Student: What surface does this binder cover? The target is a VCBS repeat-containing protein from Prevotellaceae, possibly just one domain of it, and the binder is a 63-residue minibinder.

Target: MKSLLLLILLILSGGARAQRFELENVSDSLSFLVLRTDSTVDKWRLHYPVYRFCTGDVDGNGVEDAMVGVINSTRFYKMRGRRLFIFKNKRGRVRPLWLGSRLGGILQDFRFVDGRIRSLETTLDGFYVVAEYVWQGFGMGFERFLVKKVGREEALEVFYR

Starting binder: MVEKIDKYVMDNRESIEPNYLIMFENYLEIIDEALEFGDNPEILSEATEKLELVYEDYQRLVA

Predicted starting complex, target first:
Amino acid sequence: MKSLLLLILLILSGGARAQRFELENVSDSLSFLVLRTDSTVDKWRLHYPVYRFCTGDVDGNGVEDAMVGVINSTRFYKMRGRRLFIFKNKRGRVRPLWLGSRLGGILQDFRFVDGRIRSLETTLDGFYVVAEYVWQGFGMGFERFLVKKVGREEALEVFYR
Amino acid sequence: MVEKIDKYVMDNRESIEPNYLIMFENYLEIIDEALEFGDNPEILSEATEKLELVYEDYQRLVA
């Protein structure tokens, strides 16, 4: 009896130390990336539509990162399109790691699988690509194609594997 | 200093080595966000420092 009660208390204490990213949707074009700790809440304003949110350890440092798919244009990439943003937890504060360039093709969606960012991309001639990227210290590095120049259905089957 | 690097990048975008161009554009975009919304002086300071480090490293590379 006493040992079970002690174990339950230890499990509850361990859970209270979890830090987590969440997405708070306000409107079609405004969301907040929220980082909660035991003692703090920090937010990053996302003043664009968000099409995807996931978490994972992108740079391999053992701390969970946030990946946010947004739709925007920038002065460097003026065509409005889907982008991938990556944010880190720095001592309970949201810090941008990657707000930059589109990946190889025209990005449609992404997943985080086995330490890799898997992309679903299109080409200008209407075909699909599924590729994988790894963090290389200063940005996303292309690693491999899983499929290229295929139809949508085949690409989706590979993308979701 | 940021303005100098920004102009350098915009003026030389087609000739800058692609891996460095990606890094320049990333930190300039972080700086743009920090300035536009005004609430993040430590983010602005950190991104500025990293931008300057990348710039100095690239200038040594191409010297």

Tutor: It covers several strands and their neighbouring loops, where aromatic and aliphatic side chains lie among arginines and a lysine. The structures and the changes in binding are all computed, with nothing measured at the bench.

The binder's second helix runs across target Phe76, Pro96, Trp98, Leu99 and Phe138. Its first helix meets target Arg75 and Phe76, and its third reaches target Trp44, Lys90 and Arg95.

Student: How does the binder swap Ile22Arg change affinity for the target?

Tutor: It probably raises it, and this mutant becomes the parent, the design that the next swap is made on and compared with. Ile22, in the second helix, rests against target Trp98. Arginine keeps that contact and adds a hydrogen bond from its own backbone to target Ser101, while binder Glu25 loses one to target Tyr77. Since the new bond uses the backbone, the gain need not come from the charge.

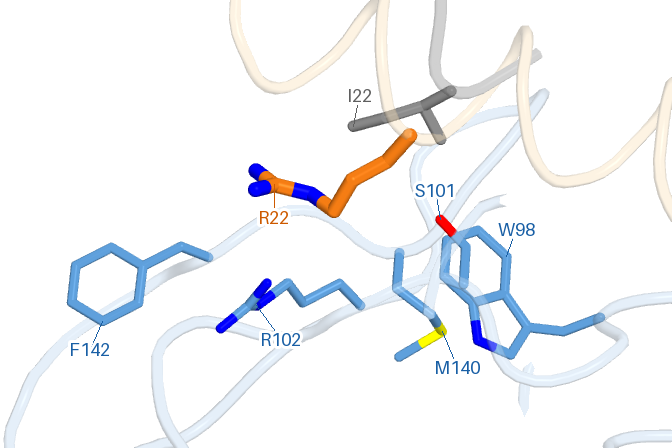
Ile22Arg is shown with the old side chain in gray, the new one in orange, and target residues including Trp98 and Ser101 in blue. Throughout, dashed lines are the polar contacts of just the one model drawn; some don't hold up in repeat predictions, and the text doesn't count them.

Student: I'm worried that Ile30Arg together with Glu46Thr might wreck binding. Should I be?

Tutor: Yes, binding is predicted to worsen greatly, so the parent stays. In the parent, Ile30 of the second helix sits against target Pro96 and Leu99, and Glu46 of the third forms salt bridges with target Lys90 and Arg95. The mutant cannot be placed reliably on the target. Burying a charge or losing those bridges could each hurt, but the pair doesn't separate them.

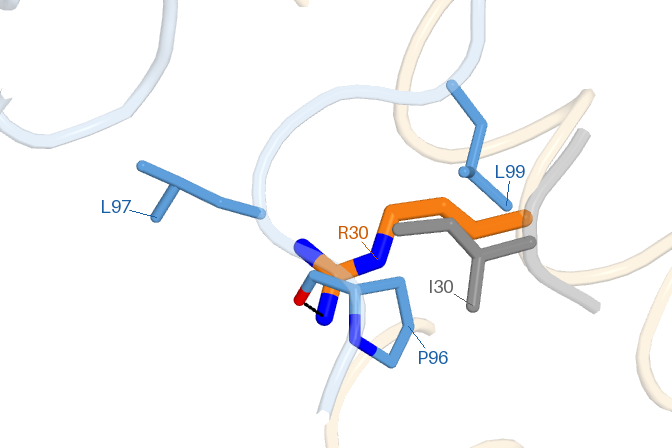
Ile30Arg is shown beside target Pro96, Leu97 and Leu99.

Student: Evaluate Ile30Tyr: better binder, worse binder, or equivalent?

Tutor: A worse binder, by prediction, and it is dropped. Tyrosine still touches target Pro96 and Leu99, but binder Asn26 loses its hydrogen bond to the backbone of target Leu97. New contacts elsewhere, including a bond from binder Asn19 to the backbone of target Phe142, don't compensate. The larger ring may disturb how the helix sits on the strand.

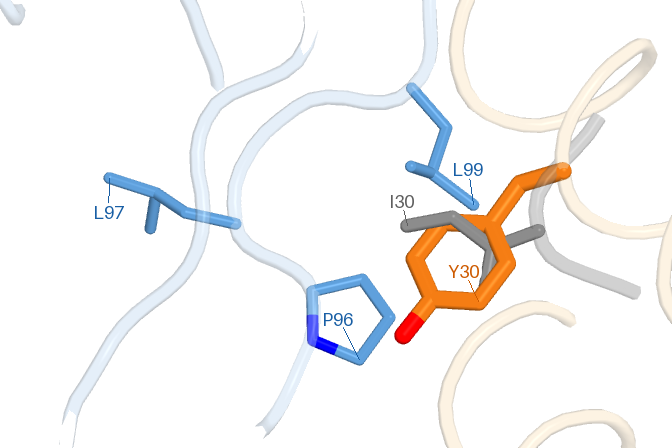
Ile30Tyr is shown beside target Pro96, Leu97 and Leu99.

Student: In which direction does Glu29Ser push binding?

Tutor: Nowhere; predicted binding stays about level, and the parent keeps glutamate. Glu29, in the second helix, leans on target Thr74, whereas serine only grazes target Phe76 and Leu99. The long side chain's contact apparently brings little net benefit.

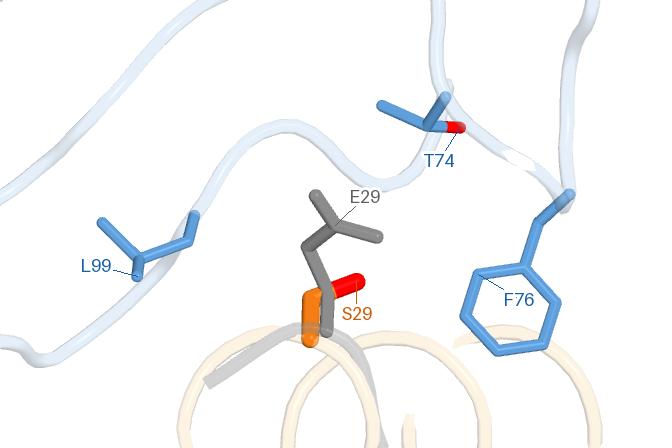
Glu29Ser is shown with target Thr74, Phe76 and Leu99.

Student: What would you anticipate from Glu46Arg?

Tutor: A decline in predicted binding, so Glu46 stays. Its salt bridges to target Lys90 and Arg95 disappear, and arginine finds no lasting partner. A positive side chain probably suits this positive patch poorly.

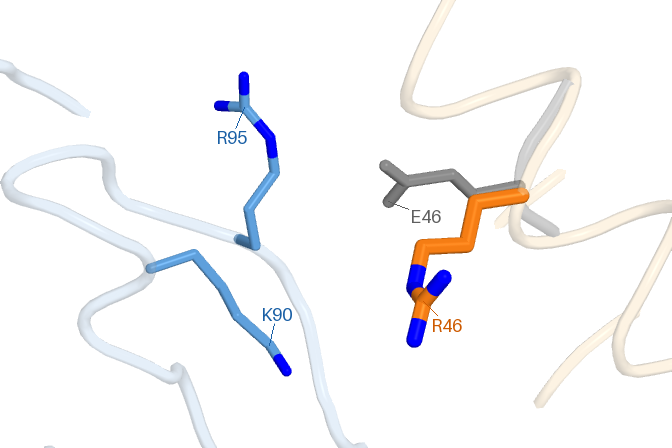
Glu46Arg is shown with target Lys90 and Arg95.

Student: Tell me whether the Ile30Glu mutant gains or loses affinity.

Tutor: It is predicted to lose a great deal, and is set aside. Glutamate touches target Leu99 but gives up Pro96. Among other shifts, binder Asn26 again loses its bond to target Leu97, and binder Ile43 loses contact with target Arg95. This nonpolar spot seems to prefer a compact hydrophobic side chain to either a charge or a large ring.

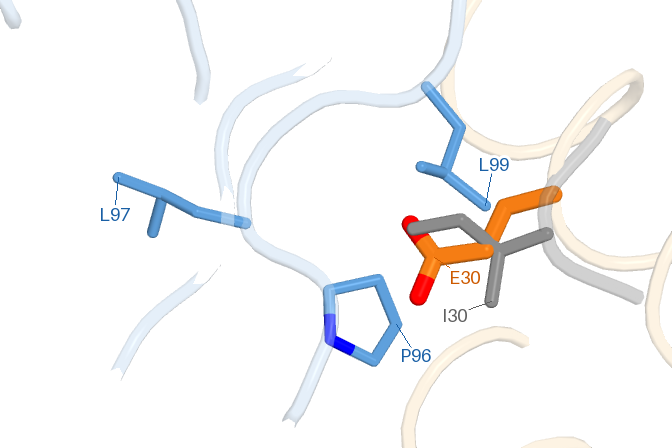
Ile30Glu is shown beside target Pro96, Leu97 and Leu99.

Student: How does Met23Trp change affinity?

Tutor: It probably raises it, and this mutant is the new parent. Met23, in the second helix, touches only target Phe138. Tryptophan lies against target Trp98, Gln136, Phe138 and Gly139, and hydrogen-bonds to the backbone of Met140. Its broad ring and ring NH plausibly supply packing and a polar anchor together.

Binder Asn19 also gains contacts with target Gly141 and Phe142, and binder Asp57 with target Phe138. Binder Glu46 loses its bridge to target Arg95, and binder Lys50 its contact with target Phe138.

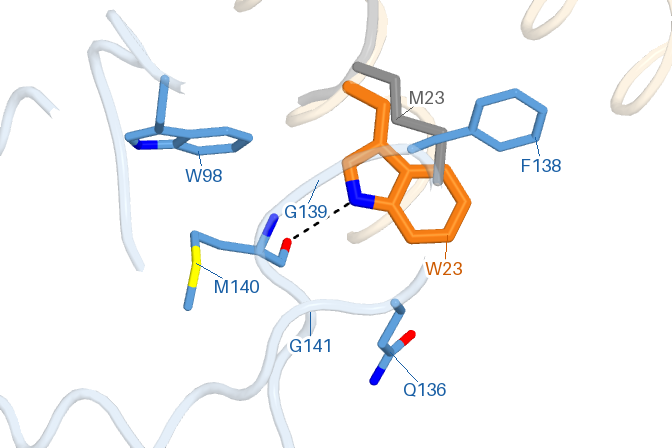
Met23Trp is shown among target Trp98, Gln136, Phe138, Gly139 and Met140.

Student: Should I worry that Trp23Arg might spoil binding?

Tutor: Yes, binding is predicted to weaken, so tryptophan stays. Of the ring's target partners, arginine keeps only Phe138, and binder Asn19 lets go of target Gly141 and Phe142. Binder Arg22 gains hydrogen bonds to target Ser101 and Arg102, but these apparently cannot replace a broad aromatic face.

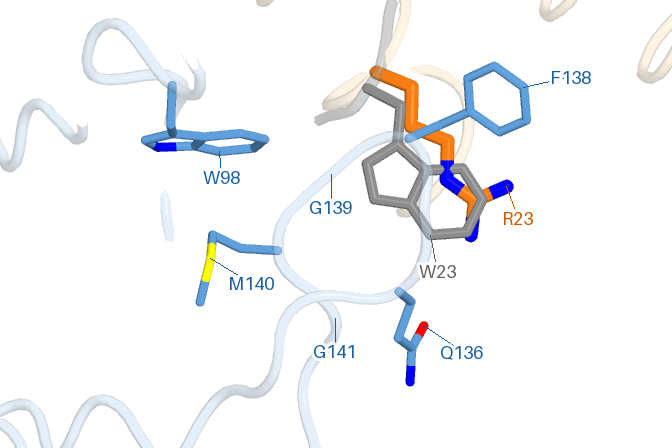
Trp23Arg is shown among target Trp98, Gln136, Phe138 and Met140.

Student: Is Trp23Ala a better binder, a worse one, or equivalent?

Tutor: A worse one in the predictions, and it is not kept. Alanine reaches only target Phe138, and binder Glu29 loses its hydrogen bond to target Thr74 and its contact with Phe76. A methyl group presumably leaves most of the ring's space empty.

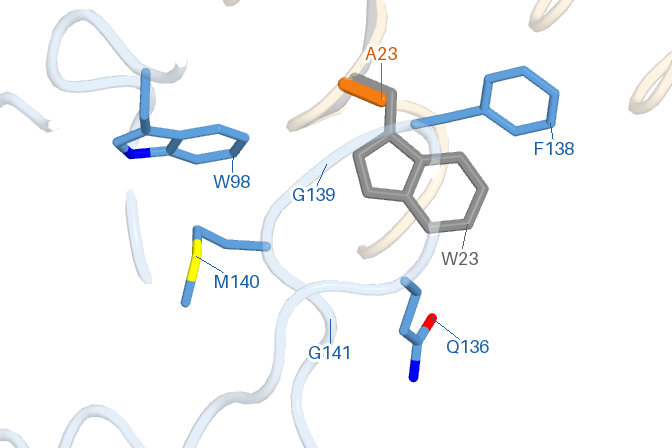
Trp23Ala is shown among target Trp98, Gln136, Phe138 and Met140.

Student: Which way does Trp23Gln push binding?

Tutor: Downward, as modelled, so the parent stands. Glutamine also touches only target Phe138, and the contacts that binder Asn19 and Asp57 gained with tryptophan vanish. Its amide could donate a hydrogen bond, yet it makes none to target Met140, which suggests the donor must be held in the right place.

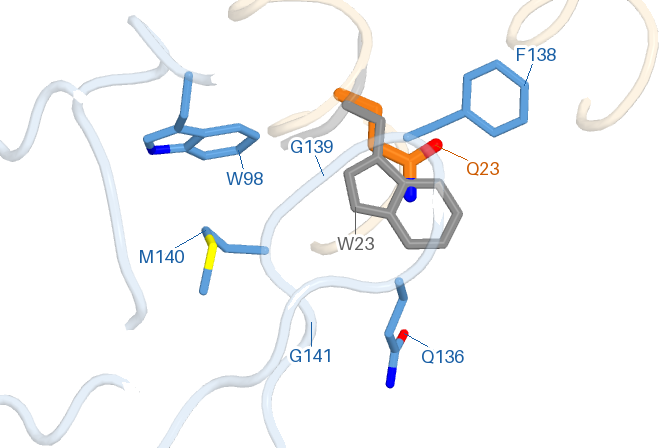
Trp23Gln is shown among target Trp98, Phe138, Gly139 and Met140.

Student: What outcome would you anticipate for Tyr27Val?

Tutor: Essentially no change in predicted binding, and the parent keeps tyrosine. Tyr27, in the second helix, rests on target Phe138 and hydrogen-bonds to its backbone, while valine makes no stable contact. Binder Arg22 gains bonds to target Ser101 and Arg102, and binder Glu46 regains its bridge to target Arg95. These may offset the loss, or the tyrosine may contribute little.

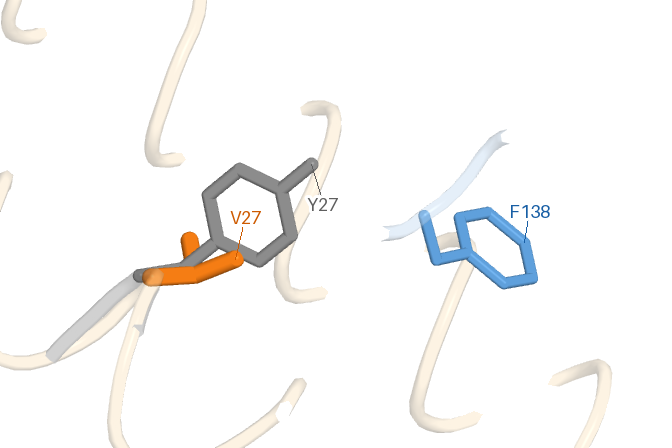
Tyr27Val is shown next to target Phe138.

Student: Does the mutant with both Glu25Ile and Asn40Asp gain or lose affinity?

Tutor: It is predicted to gain, and both swaps enter the parent. In the second helix, Glu25 touches target Phe76, while isoleucine lies against both Phe76 and Tyr77. In a binder loop, Asn40 only brushes target Arg95, while aspartate settles against it and forms salt bridges with Arg93 and Arg95. A hydrophobic group beside rings and an acid beside arginines both make chemical sense, but neither swap can be credited alone.

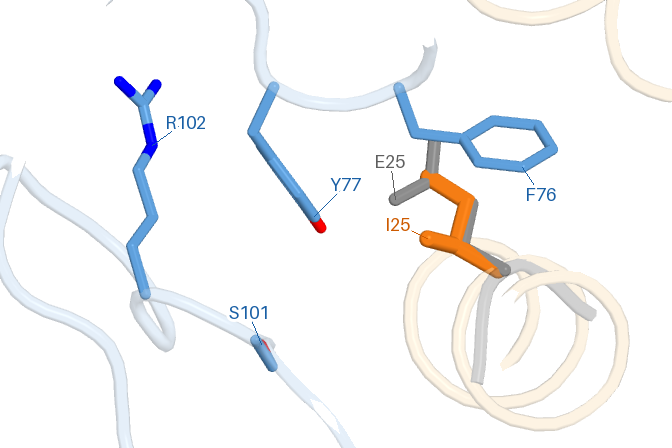
Glu25Ile is shown with target Phe76, Tyr77, Ser101 and Arg102.

Student: How does Trp23Ile change affinity?

Tutor: It probably lowers it, so the parent is unchanged. Isoleucine retains only target Phe138. Binder Asn19 loses target Gly141 and Phe142, and binder Asp57 loses target Phe138. Being hydrophobic seems insufficient here without tryptophan's reach and shape.

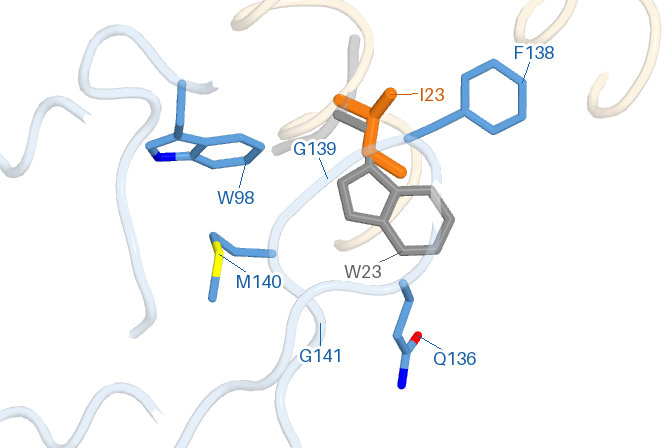
Trp23Ile is shown among target Trp98, Phe138, Met140 and Gly141.

Student: I'm worried about Asp6Ser. Should I be?

Tutor: No, it seems to leave predicted binding alone, though it isn't carried forward. Asp6, in the first helix, forms a salt bridge with target Arg75, and serine hydrogen-bonds to the same residue. A neutral polar partner may be enough there.

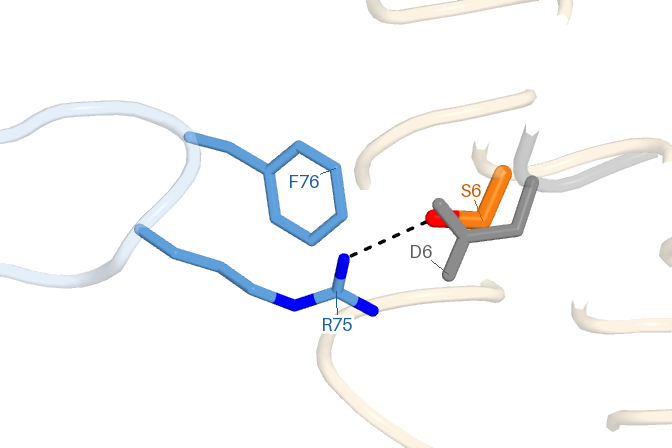
Asp6Ser is shown with target Arg75 and Phe76.

Student: Evaluate Trp23Lys: better, worse, or equivalent?

Tutor: Far worse in predicted binding, and tryptophan remains. Lysine keeps only target Phe138, and binder Asn19 again loses target Gly141 and Phe142, although binder Glu33 gains a hydrogen bond to target Tyr48. A charge among aromatic rings may add to the cost of lost packing, but the contacts don't clearly explain the size of the drop.

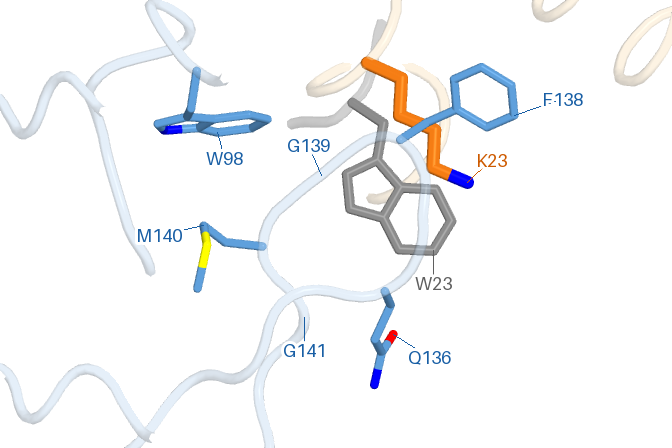
Trp23Lys is shown among target Trp98, Gln136, Phe138 and Met140.

Student: In which direction does Arg22Ala push binding?

Tutor: It is predicted to stay about where it is, and the parent keeps arginine. In this parent Arg22 touches target Trp98 and Leu103, and alanine retains Trp98. Neither length nor charge appears essential here, so the earlier gain may owe something to removing isoleucine.

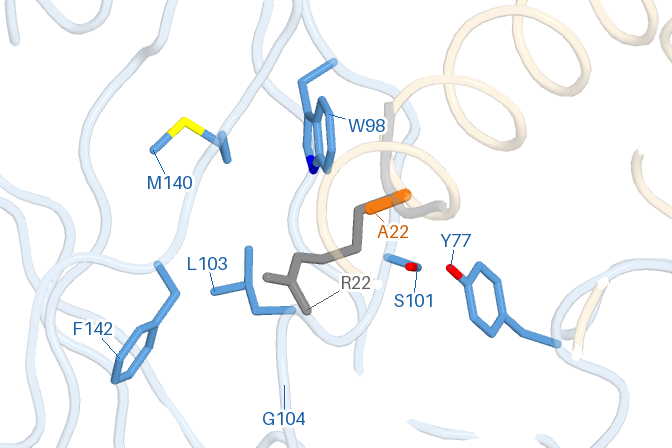
Arg22Ala is shown with target Trp98, Ser101, Leu103 and their neighbours.

Student: What would you anticipate from Glu29Asp?

Tutor: An improvement in predicted binding, and the swap is kept. Glu29 here hydrogen-bonds to target Thr74 and lies against Thr74 and Phe76. Aspartate only skims those two, along with target Leu99, Gly100 and Ser101. Meanwhile binder Arg22 gains hydrogen bonds to target Ser101 and Leu103, and binder Ile25 trades target Tyr77 for Ser101.

The shorter acid may let its neighbours settle better. Serine brought no gain in an earlier parent, though, so shortness alone is not an established explanation.

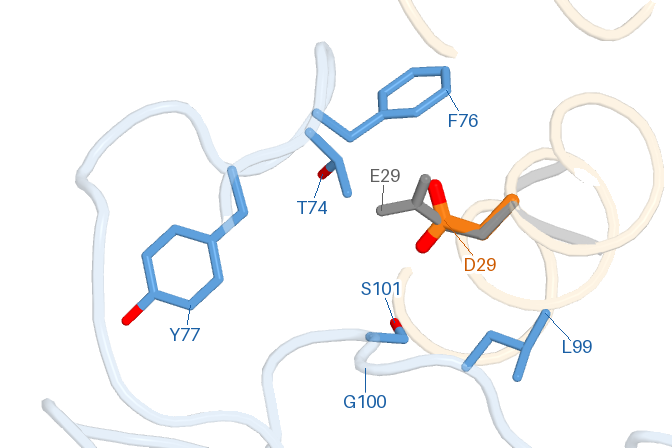
Glu29Asp is shown with target Thr74, Phe76, Leu99, Gly100 and Ser101.

Student: Which design ranks highest overall?

Tutor: The one carrying Ile22Arg, Met23Trp, Glu25Ile, Glu29Asp and Asn40Asp. It is predicted to bind far better than the start, and its interface is modelled with confidence.

Its sequence: MVEKIDKYVMDNRESIEPNYLRWFINYLDIIDEALEFGDDPEILSEATEKLELVYEDYQRLVA

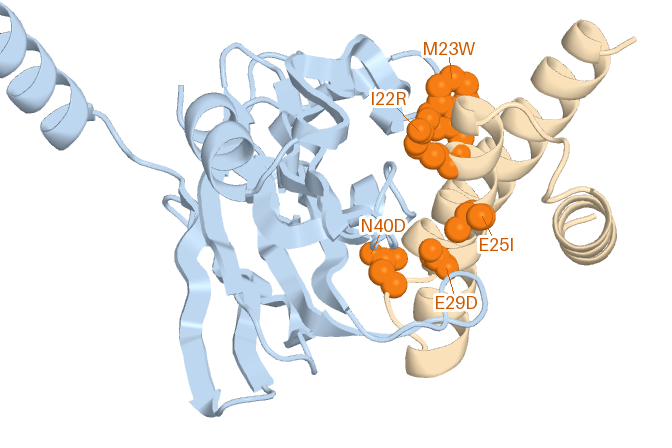
The whole final complex is shown with the target in pale blue, the binder in pale orange, and the side chains that differ from the start as orange spheres.

Student: So what does this target want from a binder?

Tutor: The predictions favor a helix with two hydrophobic anchors: tryptophan at binder position 23, against target Trp98 and Phe138 and bonded to the backbone of Met140, and isoleucine at 30, on target Pro96 and Leu99. Between them, binder Asn26 hydrogen-bonds to the target's strand backbone, though no swap tests it directly.

They also favor an acid at binder position 46 facing target Lys90, aspartate at 29, and, as a pair, isoleucine at 25 by target Phe76 with aspartate at 40 by target Arg93 and Arg95. Binder positions 6, 22 and 27 each tolerate a smaller side chain. The predictions argue against smaller or positively charged replacements at 23, a charge or bulky ring at 30, and a positive charge at 46.